A nanobody against a Desulfofundulus DUF4351 protein

The starting design is a nanobody (VHH) of 119 residues that sits on a largely helical, acidic face of a DUF4351 domain-containing protein from Desulfofundulus. All structures and binding outcomes here are computed predictions rather than experimental measurements.

Target sequence: MITNLEITLEEMQQQAEMRGLIKGRAEGEARGKVEAKQDAICKYLRRRFGDASAGLQRKVREMTSLEVLDGVMEELFAANTLEEAQAIIRDGMERFMQ

Starting nanobody: QVQLQESGGGLVQAGGSLRLSCAASGITISSHNSAWYRQTPGKQRERIAIIYLTGATMYVDSVKGRFTISRDDAKNTMYLQMNSLIPEDTAVYYCNLHRYTPSGKEQFWGRGTQVTVSS

Co-folded model of the target and the binder:
Amino acid sequence: MITNLEITLEEMQQQAEMRGLIKGRAEGEARGKVEAKQDAICKYLRRRFGDASAGLQRKVREMTSLEVLDGVMEELFAANTLEEAQAIIRDGMERFMQ
Amino acid sequence: QVQLQESGGGLVQAGGSLRLSCAASGITISSHNSAWYRQTPGKQRERIAIIYLTGATMYVDSVKGRFTISRDDAKNTMYLQMNSLIPEDTAVYYCNLHRYTPSGKEQFWGRGTQVTVSS
Repeated sequence: MITNLEITLEEMQQQAEMRGLIKGRAEGEARGKVEAKQDAICKYLRRRFGDASAGLQRKVREMTSLEVLDGVMEELFAANTLEEAQAIIRDGMERFMQ
Repeated sequence: QVQLQESGGGLVQAGGSLRLSCAASGITISSHNSAWYRQTPGKQRERIAIIYLTGATMYVDSVKGRFTISRDDAKNTMYLQMNSLIPEDTAVYYCNLHRYTPSGKEQFWGRGTQVTVSS
């Protein structure tokens, strides 16, 4: 037989567990979106510039802001040279670190 | 010489609208990313809206849905339409052009225009 106190404790436990599940899913989705964007940018750099872009790809992996990554991607589409890509990613890192 | 001149700032009641203009001379705005920044005293300049060379636009969350960046290449002018203004939008607004070249970032700034939103 479950008492009123035991029912209340059980309900509090279930509410805390549900909040933890919702938070874990939201955090996993946010991290997944960042990683997908990083992967897309790095794949683009590899195809466009080859192994010479390896250092740039490592810097992109350090950026965990979707806003910064989206901006970097848009700017890279207009870049014609590796040096322009370097300038874009350097500027993106500065925006990320601020 | 390159000049960017903002206009359209001023005092406005909360809930009101303003349209900022930035006329460029000595430079073609369509060859650059076009952006608006704002700055309040004691804080760093914040980019609030941008049009990339691709035509894509981005906004910070605090202005999304209320502000619209645009440009008219024939008039060599960019604009910021500011609707549903709140006192927190009070700042000096700057237009900005930038592009990336093999030698680095090329960037130009306007002198700024004051926007004051009273409650």

Residues are numbered sequentially along each chain, not by an antibody scheme. In the binder's CDR2 loop, Y52 lies against target G71, E74 and E75, L53 against A78, A56 against E74, and M58 against E67 and D70, while T54 hydrogen-bonds to E74. In CDR3, Y100 rests on target E75, A87, I88 and D91 and hydrogen-bonds to D91, P102 meets E84, and K105 forms a salt bridge with D91. Framework residue R47 lies near the like charge of target R95.

Substitutions are always in the binder. Each mutant is compared with the parent sequence, meaning the best design so far.

The first mutant is T101H/K105R, in CDR3, where T101 grazes target E84 and K105 pairs with D91. It ranks far worse, and no reliable binding pose emerges. Arginine preserves the positive charge, so that charge alone appears insufficient to hold the loop in place.

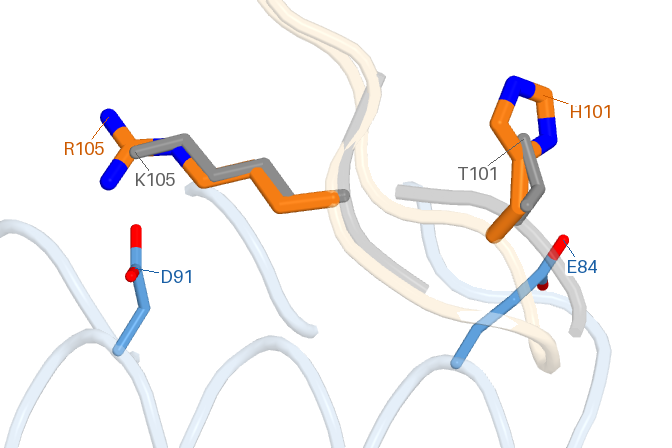
T101H/K105R overlaid on the parent pose near target E84 and D91, with old side chains gray, new ones orange and target residues blue. Only one of the repeated predictions is pictured each time, with dashes for its possible hydrogen bonds; only those that persist from model to model count as bonds in the text.

Y52R/Y100T replaces two tyrosines, one lying over target G71, E74 and E75, the other over E75, A87, I88 and D91. The calculation strongly disfavors it and cannot place the binder with confidence. Losing two broad ring surfaces probably costs more than an arginine can recover from the nearby acids.

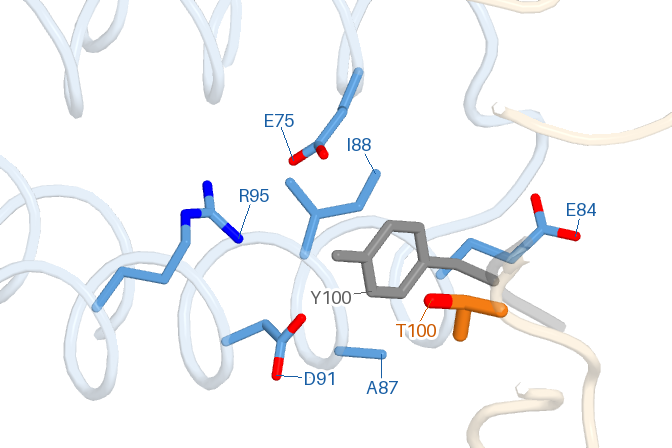
Y100T on the parent pose, among target E75, A87, I88 and D91.

Y52R/T101I again removes the ring over target G71, this time along with the threonine that brushes E84. Binding is predicted to diminish sharply, and the pose is uncertain. Retaining binder Y100 is therefore not enough to support this pair.

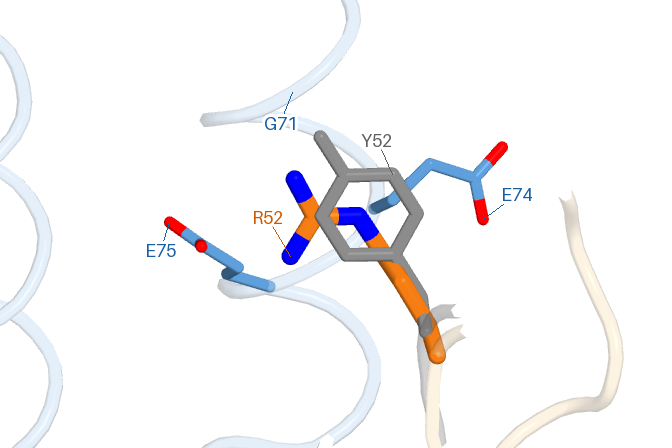
Y52R on the parent pose, beside target G71, E74 and E75.

In Y52S/T54Y, both original residues contact target E74, Y52 by packing and T54 by a hydrogen bond. The mutant ranks far worse and has no dependable pose. A tyrosine two positions along apparently cannot stand in for the original ring.

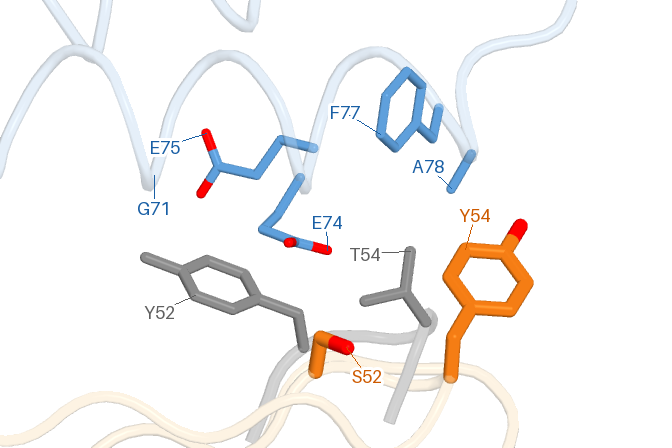
Y52S/T54Y on the parent pose, with target G71, E74, E75, F77 and A78.

Y52Q/T54Y changes the same two neighbors of target E74, with glutamine at 52. It is predicted to be highly deleterious, and the binder's placement is again unresolved. The longer polar side chain offers no rescue, although the shared T54Y could be harming both mutants.

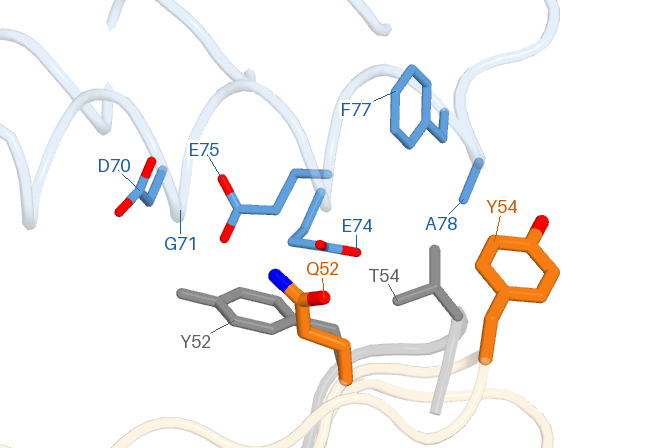
Y52Q/T54Y on the parent pose, with target G71, E74, E75, F77 and A78.

Y52K/Y100N exchanges the ring over target G71 for lysine and the ring over A87 and I88 for asparagine. The pair is heavily disfavored, leaving no convincing complex. As with arginine, a charge complementary to the target seems a poor replacement for aromatic packing.

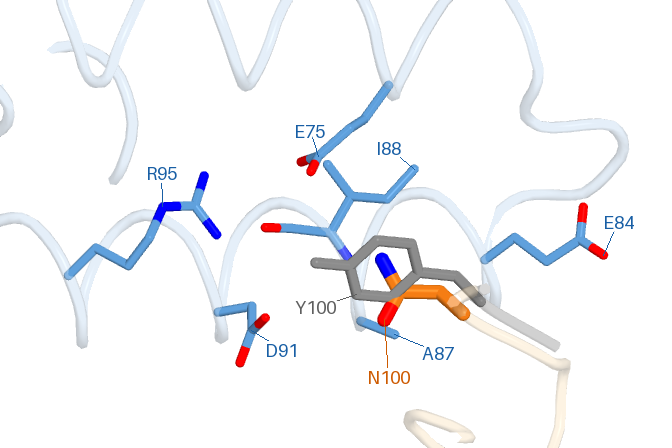
Y100N on the parent pose, facing target E75, A87, I88 and D91.

N33R/T54H/Y100N spans all three loops. N33 in CDR1 lightly touches target E75, while T54 and Y100 hydrogen-bond to E74 and D91, respectively. The mutant ranks far below the parent sequence, without a trustworthy pose. Loss of those bonds and of the ring is a plausible cause, but the effects cannot be separated.

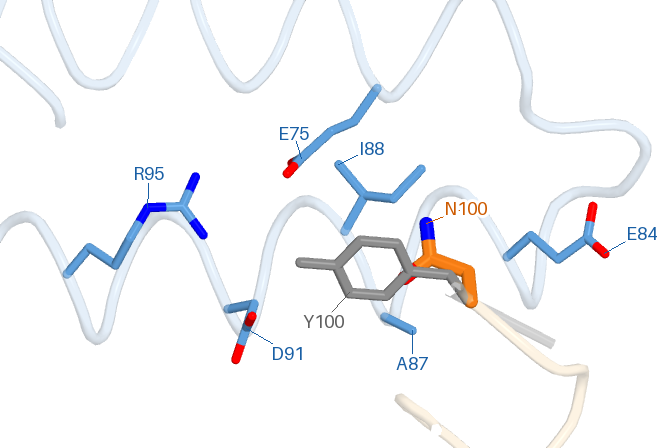
Y100N overlaid on the parent pose near target E75, A87, I88 and D91.

L53I/P102L/G104L alters the leucine on target A78, the proline on E84 and a glycine that skims A87. The calculation strongly disfavors it and finds no clear binding mode. Proline and glycine both influence backbone shape, so replacing them with leucines may distort CDR3.

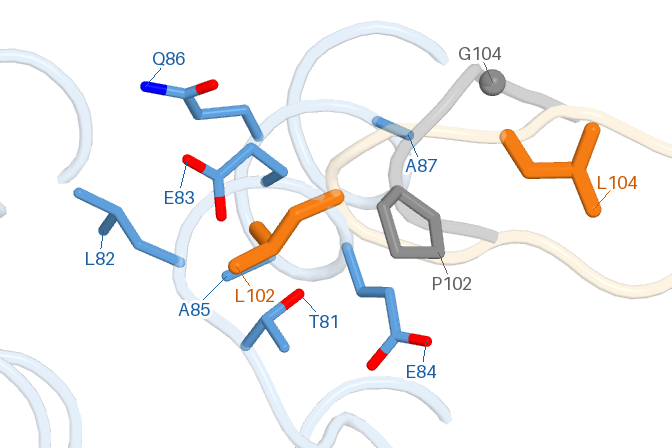
P102L and G104L on the parent pose, along target T81 to A87.

H98Y/P102A changes a CDR3 histidine that only just reaches target E75, together with the proline on E84. This mutant ranks better and becomes the parent sequence. Y98 packs against E75 and hydrogen-bonds to it, while A102 lies against target E83. Binder R47 is no longer close to target R95, though K105 now is. The added bond to the E75 carboxylate is a likely contributor, but neither substitution is tested alone.

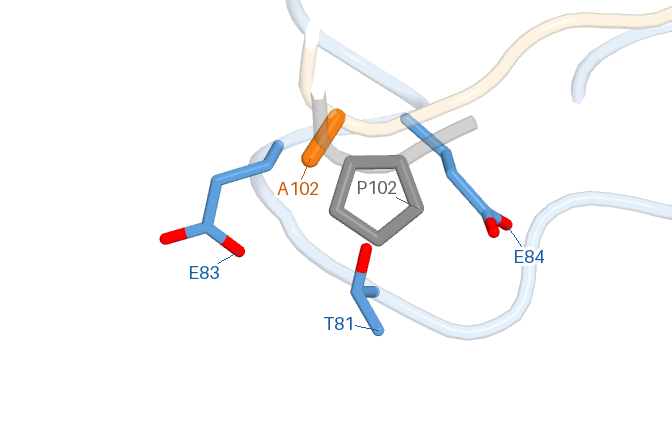
P102A beside target T81, E83 and E84.

M58N/Y100V acts on a parent sequence in which M58 rests on target D70, and Y100 adds hydrogen bonds with E75, D91 and R95 to its usual packing. The pair is predicted to diminish binding greatly. N58 scarcely reaches D70, and V100 still contacts A87, I88 and D91 but loses E75 and the hydrogen bonds. Both replacements are probably too short to cover the same surface.

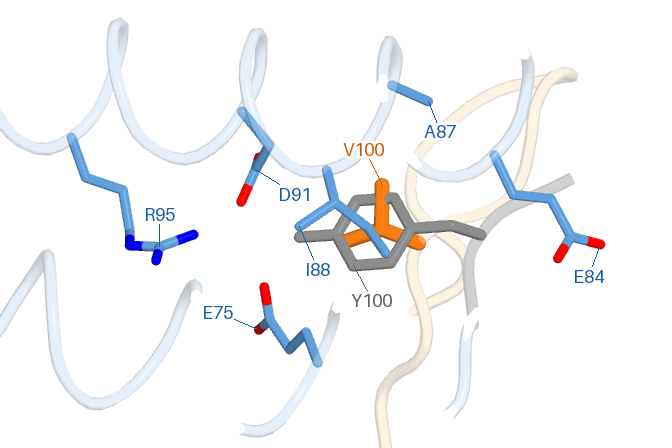
Y100V among target E75, A87, I88, D91 and R95.

N33S/Y100F/A102P shortens the residue grazing target E75, removes the hydrogen-bonding hydroxyl of Y100, and restores proline in place of the alanine on E83. It is favored by the calculation, and all three substitutions are carried forward. F100 keeps the packing on E75, A87, I88 and D91, P102 returns to E84, and S33 makes only slight contact with E75. Binder K105 regains packing on D91, and R47 is again near target R95. The comparison with valine suggests that the ring at 100 matters more than its hydroxyl.

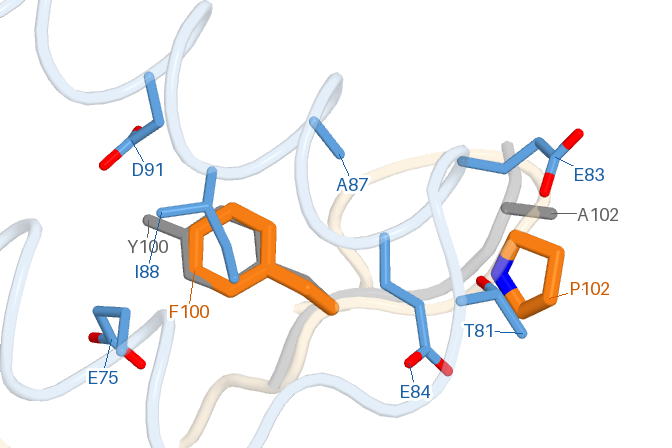
Y100F and A102P with target E75, E83, E84, A87, I88 and D91.

Y52N/Y98F/G104S removes the ring over target G71 and the hydroxyl that bonds to E75, and adds a side chain beside A87. It ranks far worse, with no settled pose. The result fits the earlier losses of the ring at 52, though F98 also gives up the ability to hydrogen-bond.

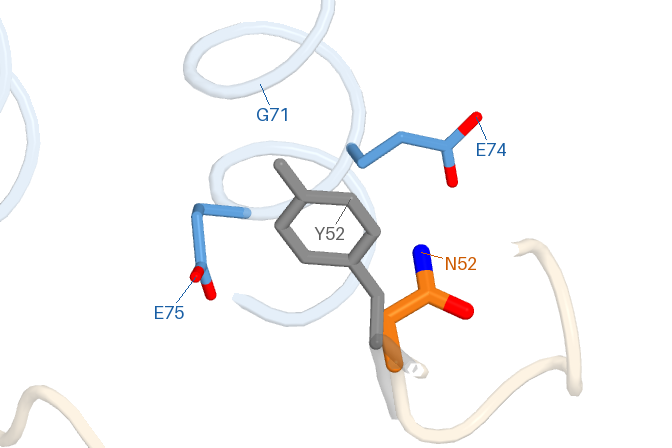
Y52N on the parent pose, against target G71, E74 and E75.

M58Q/Y98H replaces the methionine on target D70 and returns the tyrosine bonded to E75 to histidine. It is predicted to boost binding and becomes the parent sequence. Q58 hydrogen-bonds to the backbone of target E67. H98, which hardly reached E75 at the start, now packs against it and keeps the hydrogen bond. The new backbone bond may explain the gain, while the behavior of H98 suggests that a residue's contacts depend on its neighbors.

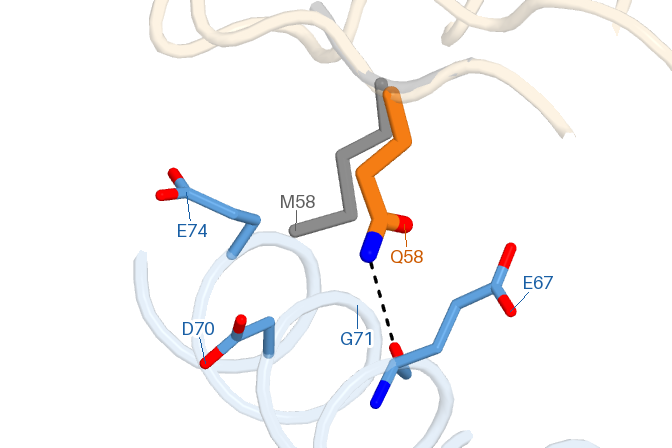
M58Q beside target E67, D70, G71 and E74.

S33D/I50M/Y59R changes a serine that now hydrogen-bonds to target E75, a CDR2 isoleucine at the edge of that same glutamate, and a tyrosine with no consistent target contact. The combination is predicted to be severely deleterious, and its pose is unreliable. Aspartate at 33 would put a negative charge beside E75, making repulsion a reasonable suspect.

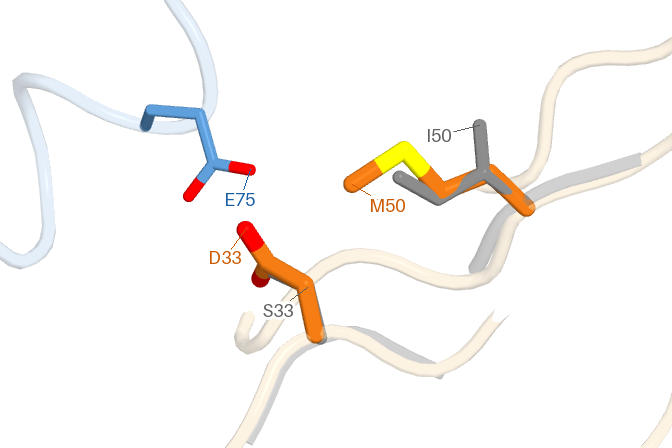
S33D and I50M on the parent pose, around target E75.

Q58T/H98N shortens the residues bonded to the target's E67 backbone and to E75. The mutant ranks far worse. The binder shifts, T58 has no lasting contact, and N98 merely brushes E75. Both new side chains can form hydrogen bonds, but they probably lack the reach to do so here.

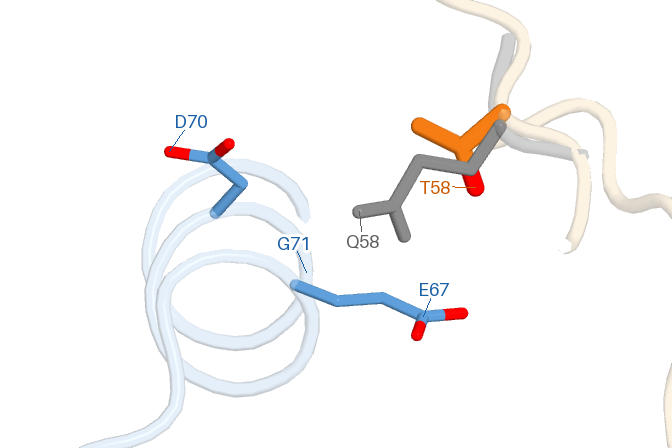
Q58T near target E67, D70 and G71.

Y52F/H98K/F100Y alters three residues that pack around target E75, of which H98 also hydrogen-bonds to it. The calculation disfavors it by a wide margin. Yet F52 retains its packing, K98 forms salt bridges with E75 and D91, and Y100 packs as before and bonds to D91. These contacts do not explain the result. A cost for burying lysine or for losing the hydroxyl at 52 is possible but untested.

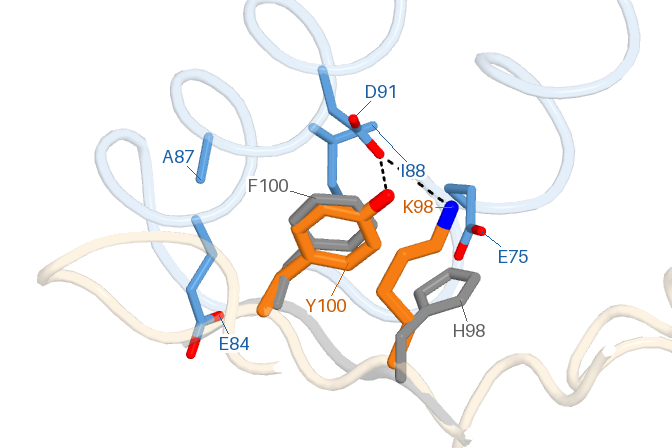
H98K and F100Y with target E75, A87, I88 and D91.

T101R/G104S changes two peripheral CDR3 residues: T101 skims target E83, E84 and A87, and G104 skims A87. The pair is predicted to be about neutral, and the parent sequence is retained. Both new residues remain marginal contacts, although binder S103 gains a backbone-to-backbone hydrogen bond with E83. These side chains probably stay largely in solvent.

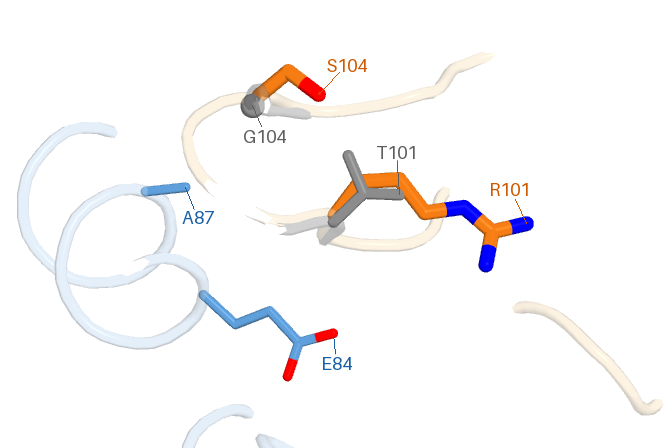
T101R/G104S near target E84 and A87.

Y52N/P102V replaces the ring over target G71, E74 and E75 and the proline on E84. Predicted binding falls steeply, and no well-defined complex results. Glycine leaves an open patch on a helix, and a flat ring probably covers G71 better than any of the nonaromatic replacements tried.

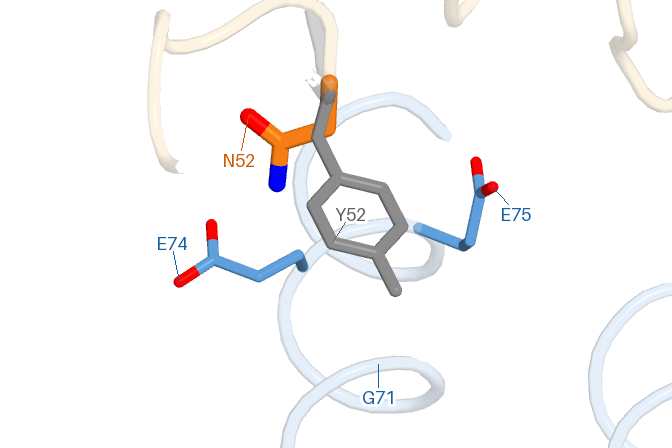
Y52N overlaid on the parent pose at target G71, E74 and E75.

S33N/L53K/Q58M reverts the residues bonded to target E75 and the E67 backbone, and puts lysine in place of the leucine on A78. It ranks worse. K53 still rests on A78 and M58 packs against E67 and D70, but N33 hardly touches E75. Binder H98 also loses its bond to E75, and T54 loses packing on target F77. The thinner hydrogen-bond network is a likely cause, and it hints that serine at 33 helps H98 engage E75.

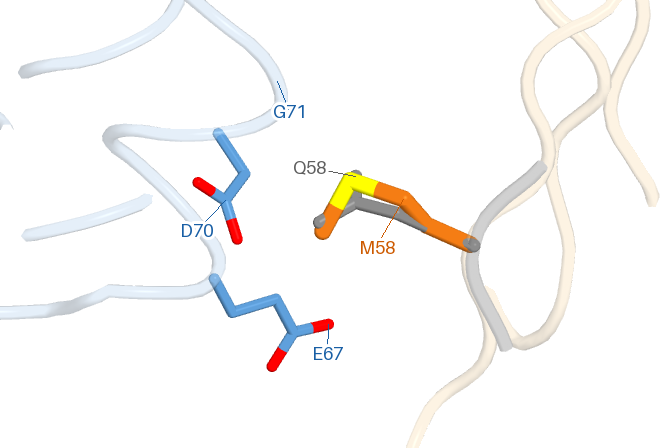
Q58M beside target E67, D70 and G71.

The best design overall is the parent sequence established by M58Q/Y98H. Because positions 98 and 102 have returned to their original residues, it differs from the start only by N33S/M58Q/Y100F. It ranks far better than the starting design, and its interface is predicted with confidence.

Final nanobody: QVQLQESGGGLVQAGGSLRLSCAASGITISSHSSAWYRQTPGKQRERIAIIYLTGATQYVDSVKGRFTISRDDAKNTMYLQMNSLIPEDTAVYYCNLHRFTPSGKEQFWGRGTQVTVSS

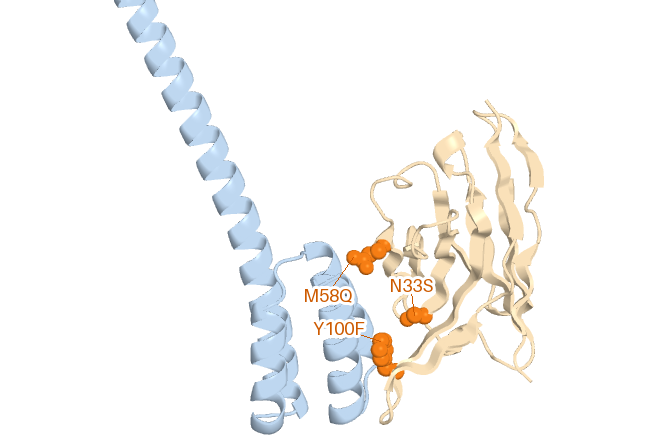
The whole final complex, with the target pale blue, the binder pale orange and the side chains of N33S/M58Q/Y100F as orange spheres.

For this target, the predictions favor a binder with two aromatic anchors: tyrosine at 52 over target G71, E74 and E75, and a ring at 100 over E75, A87, I88 and D91, where phenylalanine suffices. Around them, they favor hydrogen-bonding side chains of suitable length: serine at 33 and histidine or tyrosine at 98 for target E75, threonine at 54 for E74, and glutamine at 58 for the E67 backbone. The best design also keeps L53 on target A78, P102 on E84 and the salt bridge from K105 to D91.

The calculation disfavors mutants that remove either ring, use a side chain as short as asparagine at 58 or 98, put an acid beside target E75, or place larger aliphatic side chains at 102 and 104. Although the target surface is acidic, no mutant with an added lysine or arginine ranks better. Since every mutant combines substitutions, these preferences are inferences, but together they point to close aromatic packing and well-placed hydrogen bonds ahead of extra positive charge.